# Reading a nanobody interface on a CDI immunity protein

The target is a CDI immunity protein domain-containing protein from the Chryseobacterium group, and the sequence here may cover just one domain of it.

Target sequence: MDLVNFIDYLINLGKIAVMLSELNVNNESEALIVCFKDSIDLNSEISIFGIEETEGDLIFEKEGNKFVELFPLDMVQEMVEEYVNTYKGISSYEIGQRLIDYRINDA

The site spans helices, strands and loops. One helix displays Met75 and Met79 among the acidic Asp74, Glu78 and Glu82. Nearby lie Ile51, Glu69 and Pro72, while a loop running from Glu55 to Leu58 offers backbone groups, negative charge and a hydrophobic side chain.

The binder is a 119-residue nanobody, numbered sequentially along its chain rather than by an antibody scheme.

Starting nanobody: QVQLVESGGGLVQAGGTLKLSCAASGSTSNINSMAWYRQAPGKQRELVASIYIRGFTYYADSVKGRFTISKDNAENTLYLRMNSLKPEDTAVYYCKANSTPEDEEYKYWGQGTQVTVSS

In silico complex, binder last:
Amino acid sequence: MDLVNFIDYLINLGKIAVMLSELNVNNESEALIVCFKDSIDLNSEISIFGIEETEGDLIFEKEGNKFVELFPLDMVQEMVEEYVNTYKGISSYEIGQRLIDYRINDA
Amino acid sequence: QVQLVESGGGLVQAGGTLKLSCAASGSTSNINSMAWYRQAPGKQRELVASIYIRGFTYYADSVKGRFTISKDNAENTLYLRMNSLKPEDTAVYYCKANSTPEDEEYKYWGQGTQVTVSS
Repeated sequence: MDLVNFIDYLINLGKIAVMLSELNVNNESEALIVCFKDSIDLNSEISIFGIEETEGDLIFEKEGNKFVELFPLDMVQEMVEEYVNTYKGISSYEIGQRLIDYRINDA
Repeated sequence: QVQLVESGGGLVQAGGTLKLSCAASGSTSNINSMAWYRQAPGKQRELVASIYIRGFTYYADSVKGRFTISKDNAENTLYLRMNSLKPEDTAVYYCKANSTPEDEEYKYWGQGTQVTVSS
């Protein structure tokens, strides 16, 4: 699943439970972190890790794979809602571009 | 280049309160998140609390309800207020800052400050 598909699940609240199941998310984690496999890219596979798994690192390895943090899930959800409410007719694709731009440029 | 300096550690009795500070200087506009870690003797360093841009905060189970992380953006200072301290909280506490991926030195650590909680 890439970031654009993930945003579709966030916007459609009826799909959130399915999405969490498909990603094997640890629901007992103190915080969930949205990560890209390998690099920050719209086409990169995303994974969701508990903060206890990432240990707060922006870049970490797990089972021989490299992951790069985007943002905490709660923050992504807030930002997606903000974009939908601010920009009439904004697509999940455009939201994904804005999230990546914010991650790269606004730090 | 970001420099982090911790302060506020010390000796305190169980049940007591301490407030740790971490002053950040240098190229601080590139900081994406900051966190407190701790390392007790003979143990691995563990995440205690973190704070992200936009004010999202996260805590380890062992400190929830007792510790509060906050950041003063005007002073570029990270805080950890520790209430109801236990002997198990005894450790060196480290401040960490994560910068953007474009910065080759994308993570920075402070020198640490000792917290000792006596029973």

Each mutant is built from, and compared with, the best design so far, called the parent. All the structures and binding changes described here come from computation, and none has been observed in an experiment.

## A salt bridge at the base of CDR3

The first mutant, Lys96Asp, reverses the charge of a binder lysine that forms a salt bridge with the target's Asp57. Predicted binding is unchanged, and the parent stays. Asp96 finds no steady partner, and the binder's Asp61 loses touch with target Glu30. The salt bridge apparently contributes little, as is common for charge pairs open to water.

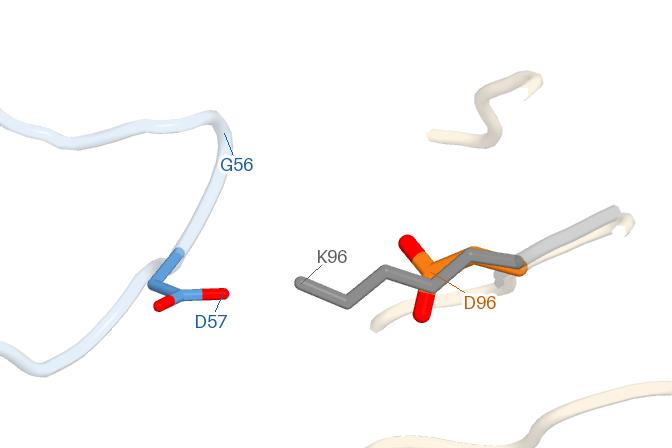
Lys96Asp beside target Gly56 and Asp57, with the old side chain in gray, the new one in orange and target residues in blue. The close-ups each come from a single predicted structure, whose polar contacts are dashed; only those that persist from model to model count as bonds in the text.

## CDR2 and the surface around Pro72 and Met75

Phe56Trp enlarges a binder ring that rests on the target's Asp74, Met75 and Glu78. The substitution is predicted to impair binding and is dropped. The tryptophan leaves Asp74 and reaches target Met79, Glu82 and Tyr102, all partners of the binder's Arg54, which loses its salt bridge to Glu78. The binder's Lys107 gains a contact with target Asp57, but the larger ring may be intruding on the arginine's territory.

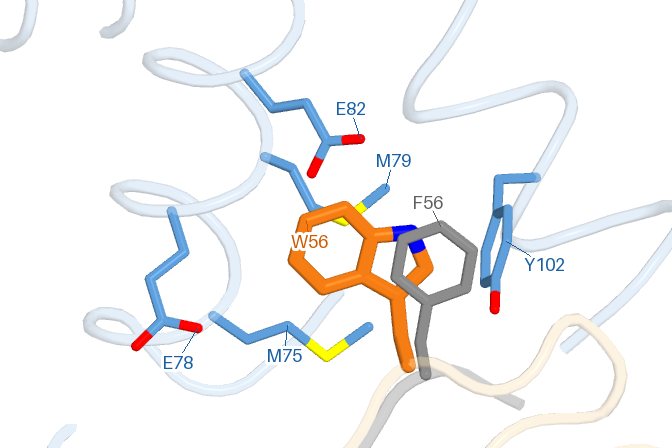
Phe56Trp with target Met75, Glu78, Met79, Glu82 and Tyr102, the old binder laid onto the new pose.

The binder's Tyr52 lies against target Glu69 and Pro72 and hydrogen bonds to the glutamate. With Tyr52Arg, predicted binding is sharply reduced, and the model no longer places the nanobody with confidence. Arginine could in principle pair with Glu69, but a flexible, charged chain is probably a poor replacement for a ring against proline.

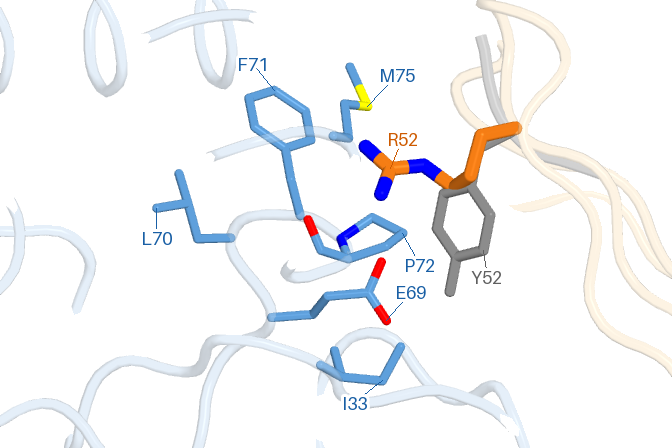
Tyr52Arg laid onto the parent's pose, near target Ile33, Glu69, Phe71 and Pro72.

Tyr58Asn shrinks the binder side chain that covers target Ala31, Ile51 and Pro72. This is predicted to impair binding severely, and no dependable pose emerges. A short, polar amide would likely leave much of that nonpolar patch uncovered.

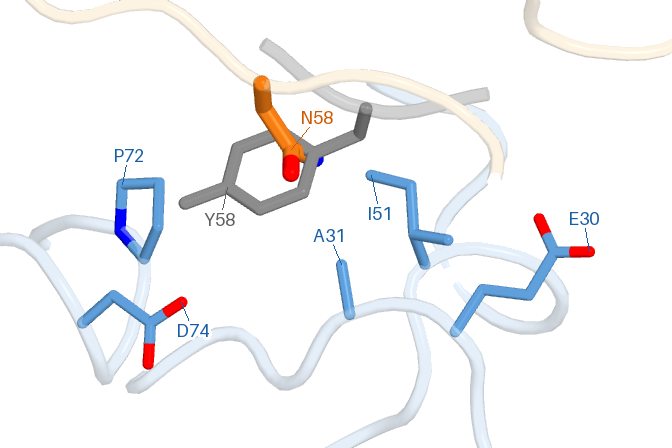
Tyr58Asn with target Glu30, Ala31, Ile51, Pro72 and Asp74.

The next mutant combines Phe56Tyr, on the ring facing target Asp74, Met75 and Glu78, with Pro101Asn, at a CDR3 proline that only grazes target Ile40 and Arg103. Predicted binding is greatly reduced, and the pose becomes uncertain. The added hydroxyl may fit badly, or the loop may need proline's stiffness, but the two effects cannot be separated.

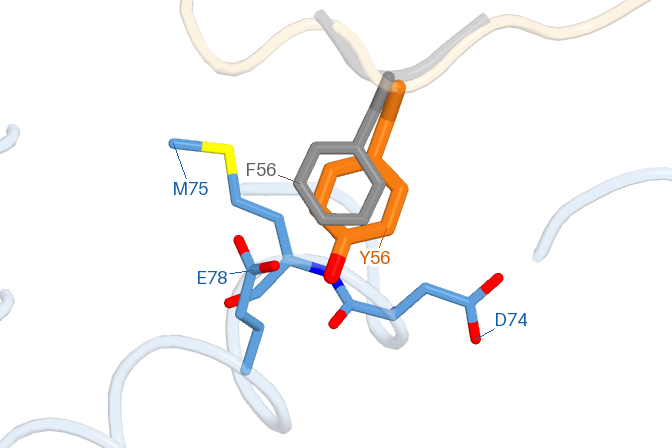
Phe56Tyr laid onto the parent's pose, facing target Asp74, Met75 and Glu78.

Ile53Tyr replaces a branched binder side chain that nestles against the target's Met75 and Tyr102. The mutant is predicted to impair binding strongly. It has no reliable placement to inspect, though a plausible explanation is that the long, rigid tyrosine overfills a space suited to isoleucine.

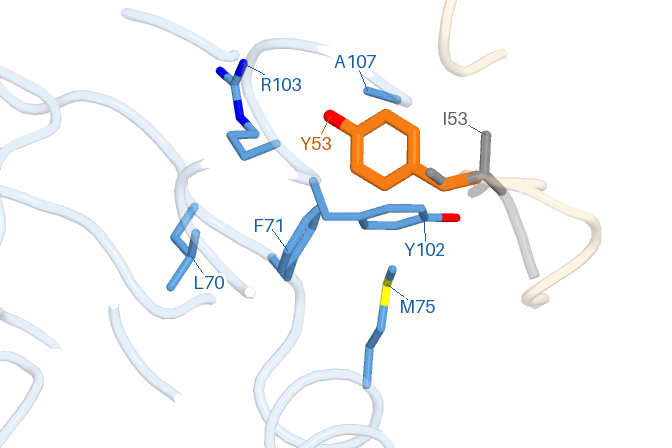
Ile53Tyr among target Phe71, Met75, Tyr102, Arg103 and Ala107.

Tyr58Phe removes just the hydroxyl from the binder ring over target Ala31, Ile51 and Pro72. Predicted binding is again heavily reduced, with no convincing pose. The contacts do not explain this, since the parent shows no hydrogen bond from that hydroxyl to the target. Covering the patch with a ring is evidently not enough.

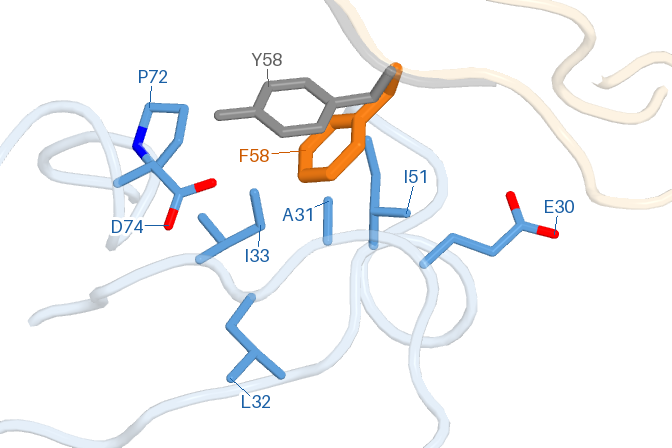
Tyr58Phe laid onto the parent's pose, near target Glu30, Ala31, Ile51 and Pro72.

Phe56Leu and Tyr58Trp together alter two binder rings, one on target Asp74, Met75 and Glu78, the other on Ala31, Ile51 and Pro72. The pair is predicted to impair binding, and the docking is left in doubt. Leucine gives up a flat face while tryptophan adds bulk, and either could be responsible.

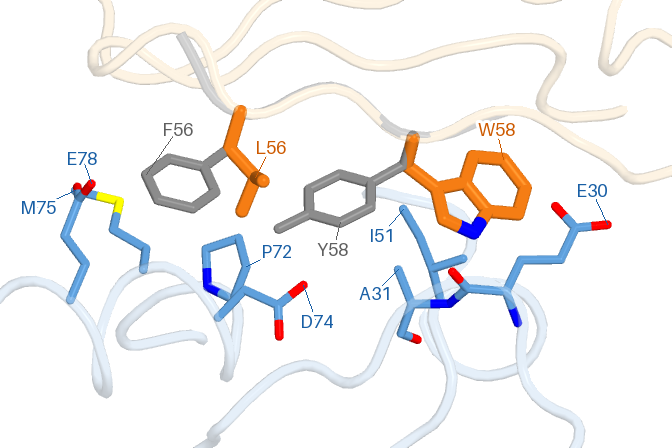
Phe56Leu and Tyr58Trp laid onto the parent's pose, with target Ala31, Ile51, Pro72, Asp74, Met75 and Glu78.

Tyr52Phe keeps the binder ring that meets target Glu69 and Pro72 but deletes the hydroxyl that bonds to Glu69. Predicted binding is much reduced, and the model cannot settle on a complex. A likely cause is that the glutamate would now sit beside a nonpolar ring with no hydrogen bond to compensate.

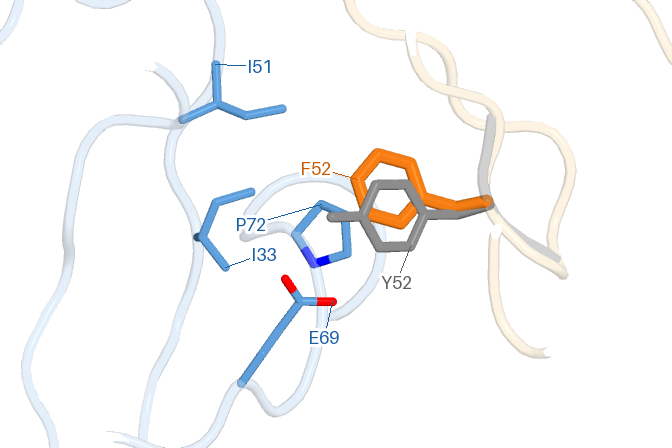
Tyr52Phe laid onto the parent's pose, with target Ile33, Ile51, Glu69 and Pro72.

Tyr52Trp puts a larger ring at the same binder position, where tyrosine touches target Glu69 and Pro72. Predicted binding is improved, and this mutant becomes the parent. Trp52 keeps the hydrogen bond to Glu69 and the contact with Pro72, and extends to target Ile33 and Ile51. The binder's Tyr58 trades Pro72 for target Glu30, and its Lys96 gains a hydrogen bond to the backbone of target Gly56.

Position 52 seems to need both an aromatic face and a hydrogen bond donor. Arginine and phenylalanine each supply only one, tyrosine supplies both, and tryptophan does so over a wider surface.

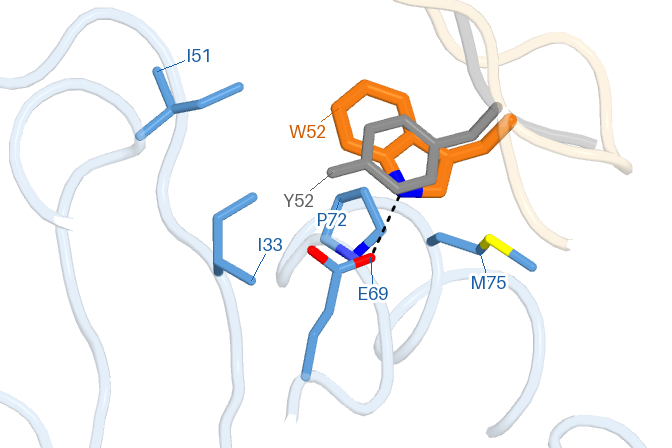
Tyr52Trp with target Ile33, Ile51, Glu69, Pro72 and Met75.

On this parent, Phe56His swaps the binder ring on target Asp74, Met75 and Glu78 for a smaller, polar one. It is predicted to impair binding drastically and yields no trustworthy pose. Despite the acids nearby, the position probably depends on nonpolar contact with methionine, which histidine provides less well.

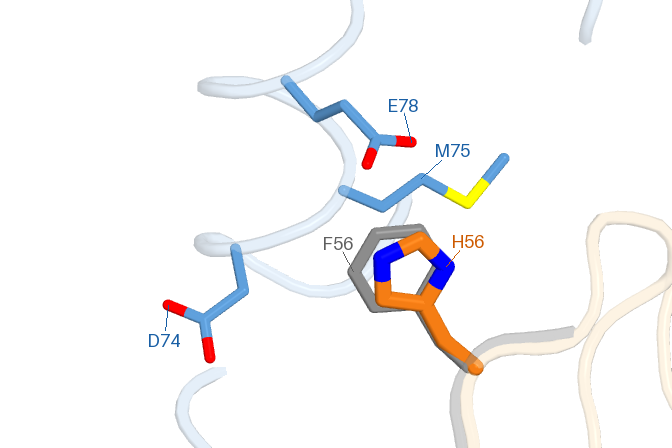
Phe56His laid onto the parent's pose, beside target Asp74, Met75 and Glu78.

## CDR1, CDR3 and the neighboring CDR2 contacts

In CDR1, the binder's Asn32 only brushes target Leu58 and Arg103. Asn32Leu is predicted to improve binding and is carried forward. The leucine sits firmly against both residues, and the binder's Ile53 gains a contact with target Ala107. Similar in size to asparagine but nonpolar, leucine likely makes a better neighbor for Leu58 and the hydrocarbon stem of Arg103.

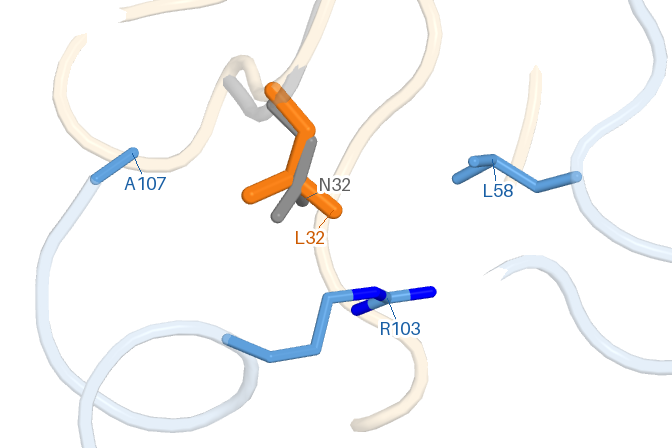
Asn32Leu with target Leu58, Arg103 and Ala107.

Glu102Leu makes another polar-to-leucine change, at a CDR3 residue in faint contact with the target's Ile104. Predicted binding is unchanged, so the glutamate stays. Leu102 does settle against Ile104, but this contact may be too peripheral to matter.

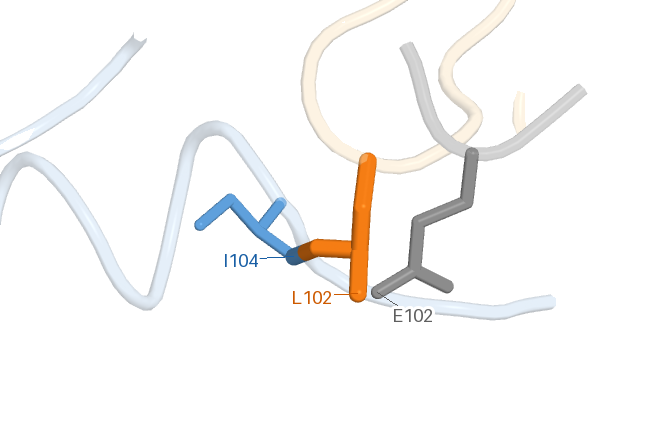
Glu102Leu next to target Ile104.

Asn30Gly, at a binder residue with no steady target contact, is paired with Phe56Trp, at the ring on target Asp74, Met75 and Glu78. Predicted binding stays about the same, and neither substitution is kept. Gly30 just skims target Ala107. This time Trp56 retains all of the phenylalanine's partners and hydrogen bonds to Glu78, while the binder's Arg54 again loses its salt bridge there.

The new bond may offset the lost one. However, both the parent and position 30 differ from the earlier Phe56Trp mutant, so the milder result has no single clear cause.

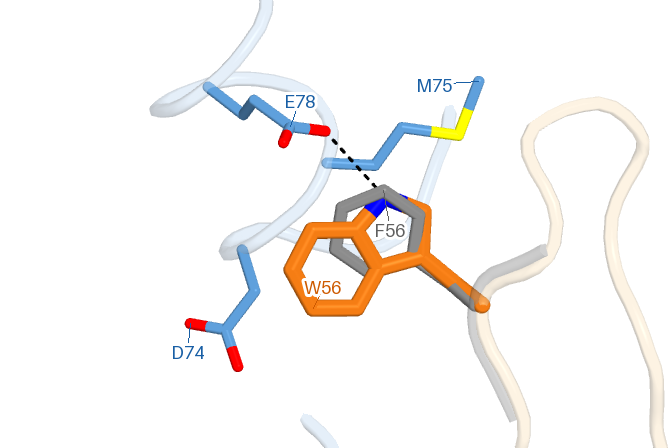
Phe56Trp with target Asp74, Met75 and Glu78.

Asp103Ala trims a CDR3 residue that has no lasting contact with the target. It leaves predicted binding unchanged and is not adopted. The alanine has no partner either, which suggests that this side chain has little direct role at the interface.

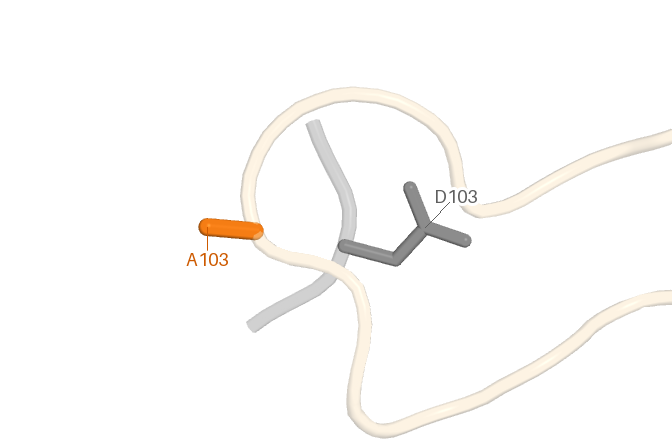
Asp103Ala, with no target residue close enough to be drawn.

Back in CDR2, Tyr58Arg replaces the binder ring that now lies on target Glu30, Ala31 and Ile51. Predicted binding is steeply reduced, and the nanobody's placement is unresolved. Any attraction to Glu30 apparently fails to make up for the lost tyrosine, whose particular shape and polarity seem hard to replace.

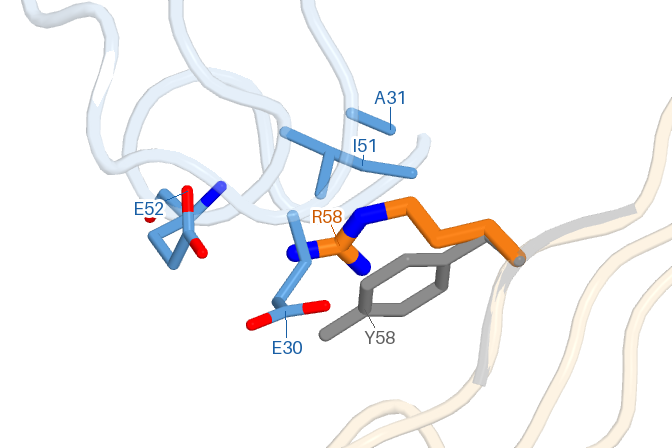
Tyr58Arg laid onto the parent's pose, near target Glu30, Ala31, Ile51 and Glu52.

Ser99Val changes a CDR3 residue that lightly touches target Leu58, and comes with Asp103Ala, at the binder position lacking a steady partner. Together they are predicted to improve binding, and both enter the parent. Val99 still only grazes Leu58, and Ala103 remains free. The gains are nearby: the binder's Thr100 forms hydrogen bonds with the backbone and side chain of target Arg103, and its Glu102 meets target Leu58.

Valine's branched side chain may steer the loop into a better shape. Since Asp103Ala alone was neutral, the valine is implicated, though it may need the alanine to have this effect.

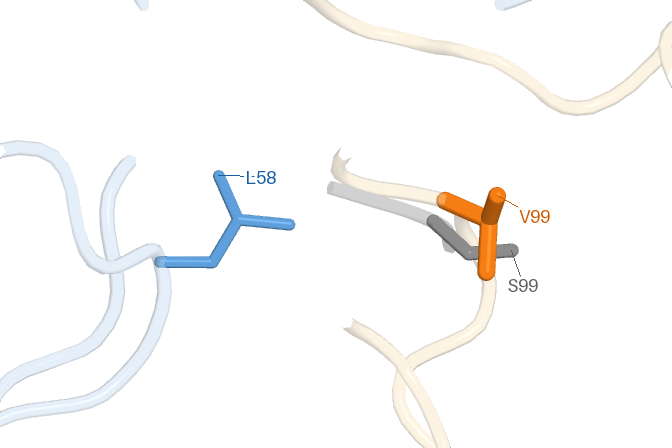
Ser99Val beside target Leu58.

Arg54Gly removes a binder side chain that lies along target Met75, Met79 and Tyr102 and forms salt bridges with Glu78 and Glu82. Predicted binding is reduced, so the arginine is retained. Gly54 keeps only a slight touch on Tyr102. The binder's Ile53 also loses target Met75, and its Tyr58 and Asp61 lose target Glu30, suggesting that the arginine helps seat the whole CDR2 side of the interface.

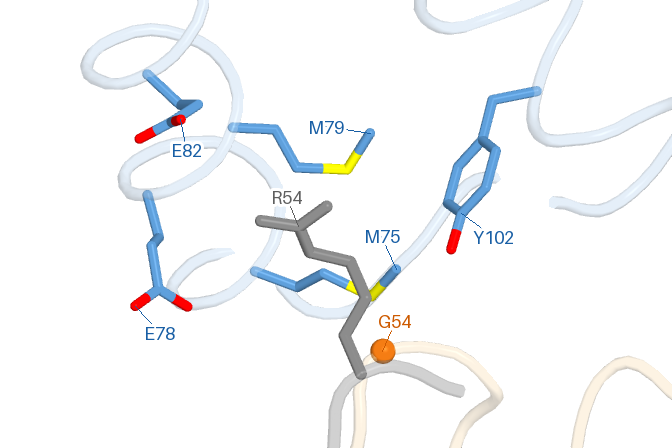
Arg54Gly with target Met75, Glu78, Met79, Glu82 and Tyr102.

## The interface as a whole

The best design carries Asn32Leu, Tyr52Trp, Ser99Val and Asp103Ala. Its predicted binding is greatly improved over the starting nanobody, and its interface is modelled with confidence.

Final nanobody: QVQLVESGGGLVQAGGTLKLSCAASGSTSNILSMAWYRQAPGKQRELVASIWIRGFTYYADSVKGRFTISKDNAENTLYLRMNSLKPEDTAVYYCKANVTPEAEEYKYWGQGTQVTVSS

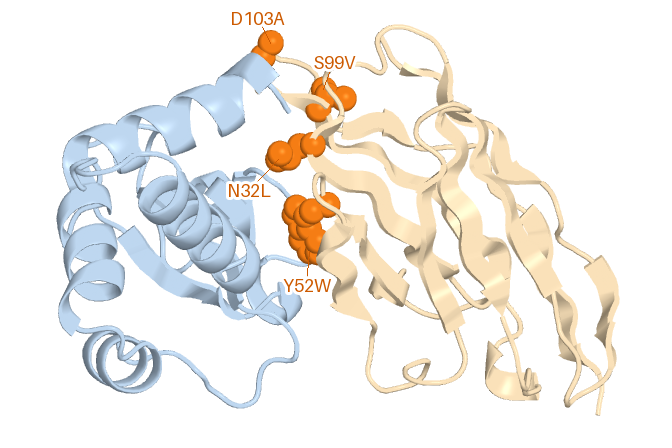
The final complex, with the target in pale blue, the binder in pale orange and the side chains that differ from the start as orange spheres.

The predictions favor a binder anchored by CDR2. Position 52 does best with tryptophan, which covers target Ile33, Ile51 and Pro72 while donating a hydrogen bond to Glu69. Binder positions 53 and 56 suit isoleucine and phenylalanine around target Met75. Position 54 favors arginine, whose stem lies on the target's methionines while its charge meets Glu78 and Glu82. At position 58, over target Ala31 and Ile51, nothing tried matches tyrosine.

Around target Leu58 and Arg103, the models favor leucine at binder position 32 and a CDR3 carrying Val99 with Ala103, in which Thr100 hydrogen bonds to the target's arginine. The charges at binder positions 96 and 102 appear less important.

The changes to avoid, according to these predictions, are removing the donor at binder position 52 or the hydroxyl at 58, putting a bulky ring at 53 or histidine at 56, and stripping the side chain from 54. Although the site is rich in acids, the models also disfavor trading the rings at 52 or 58 for a positive charge.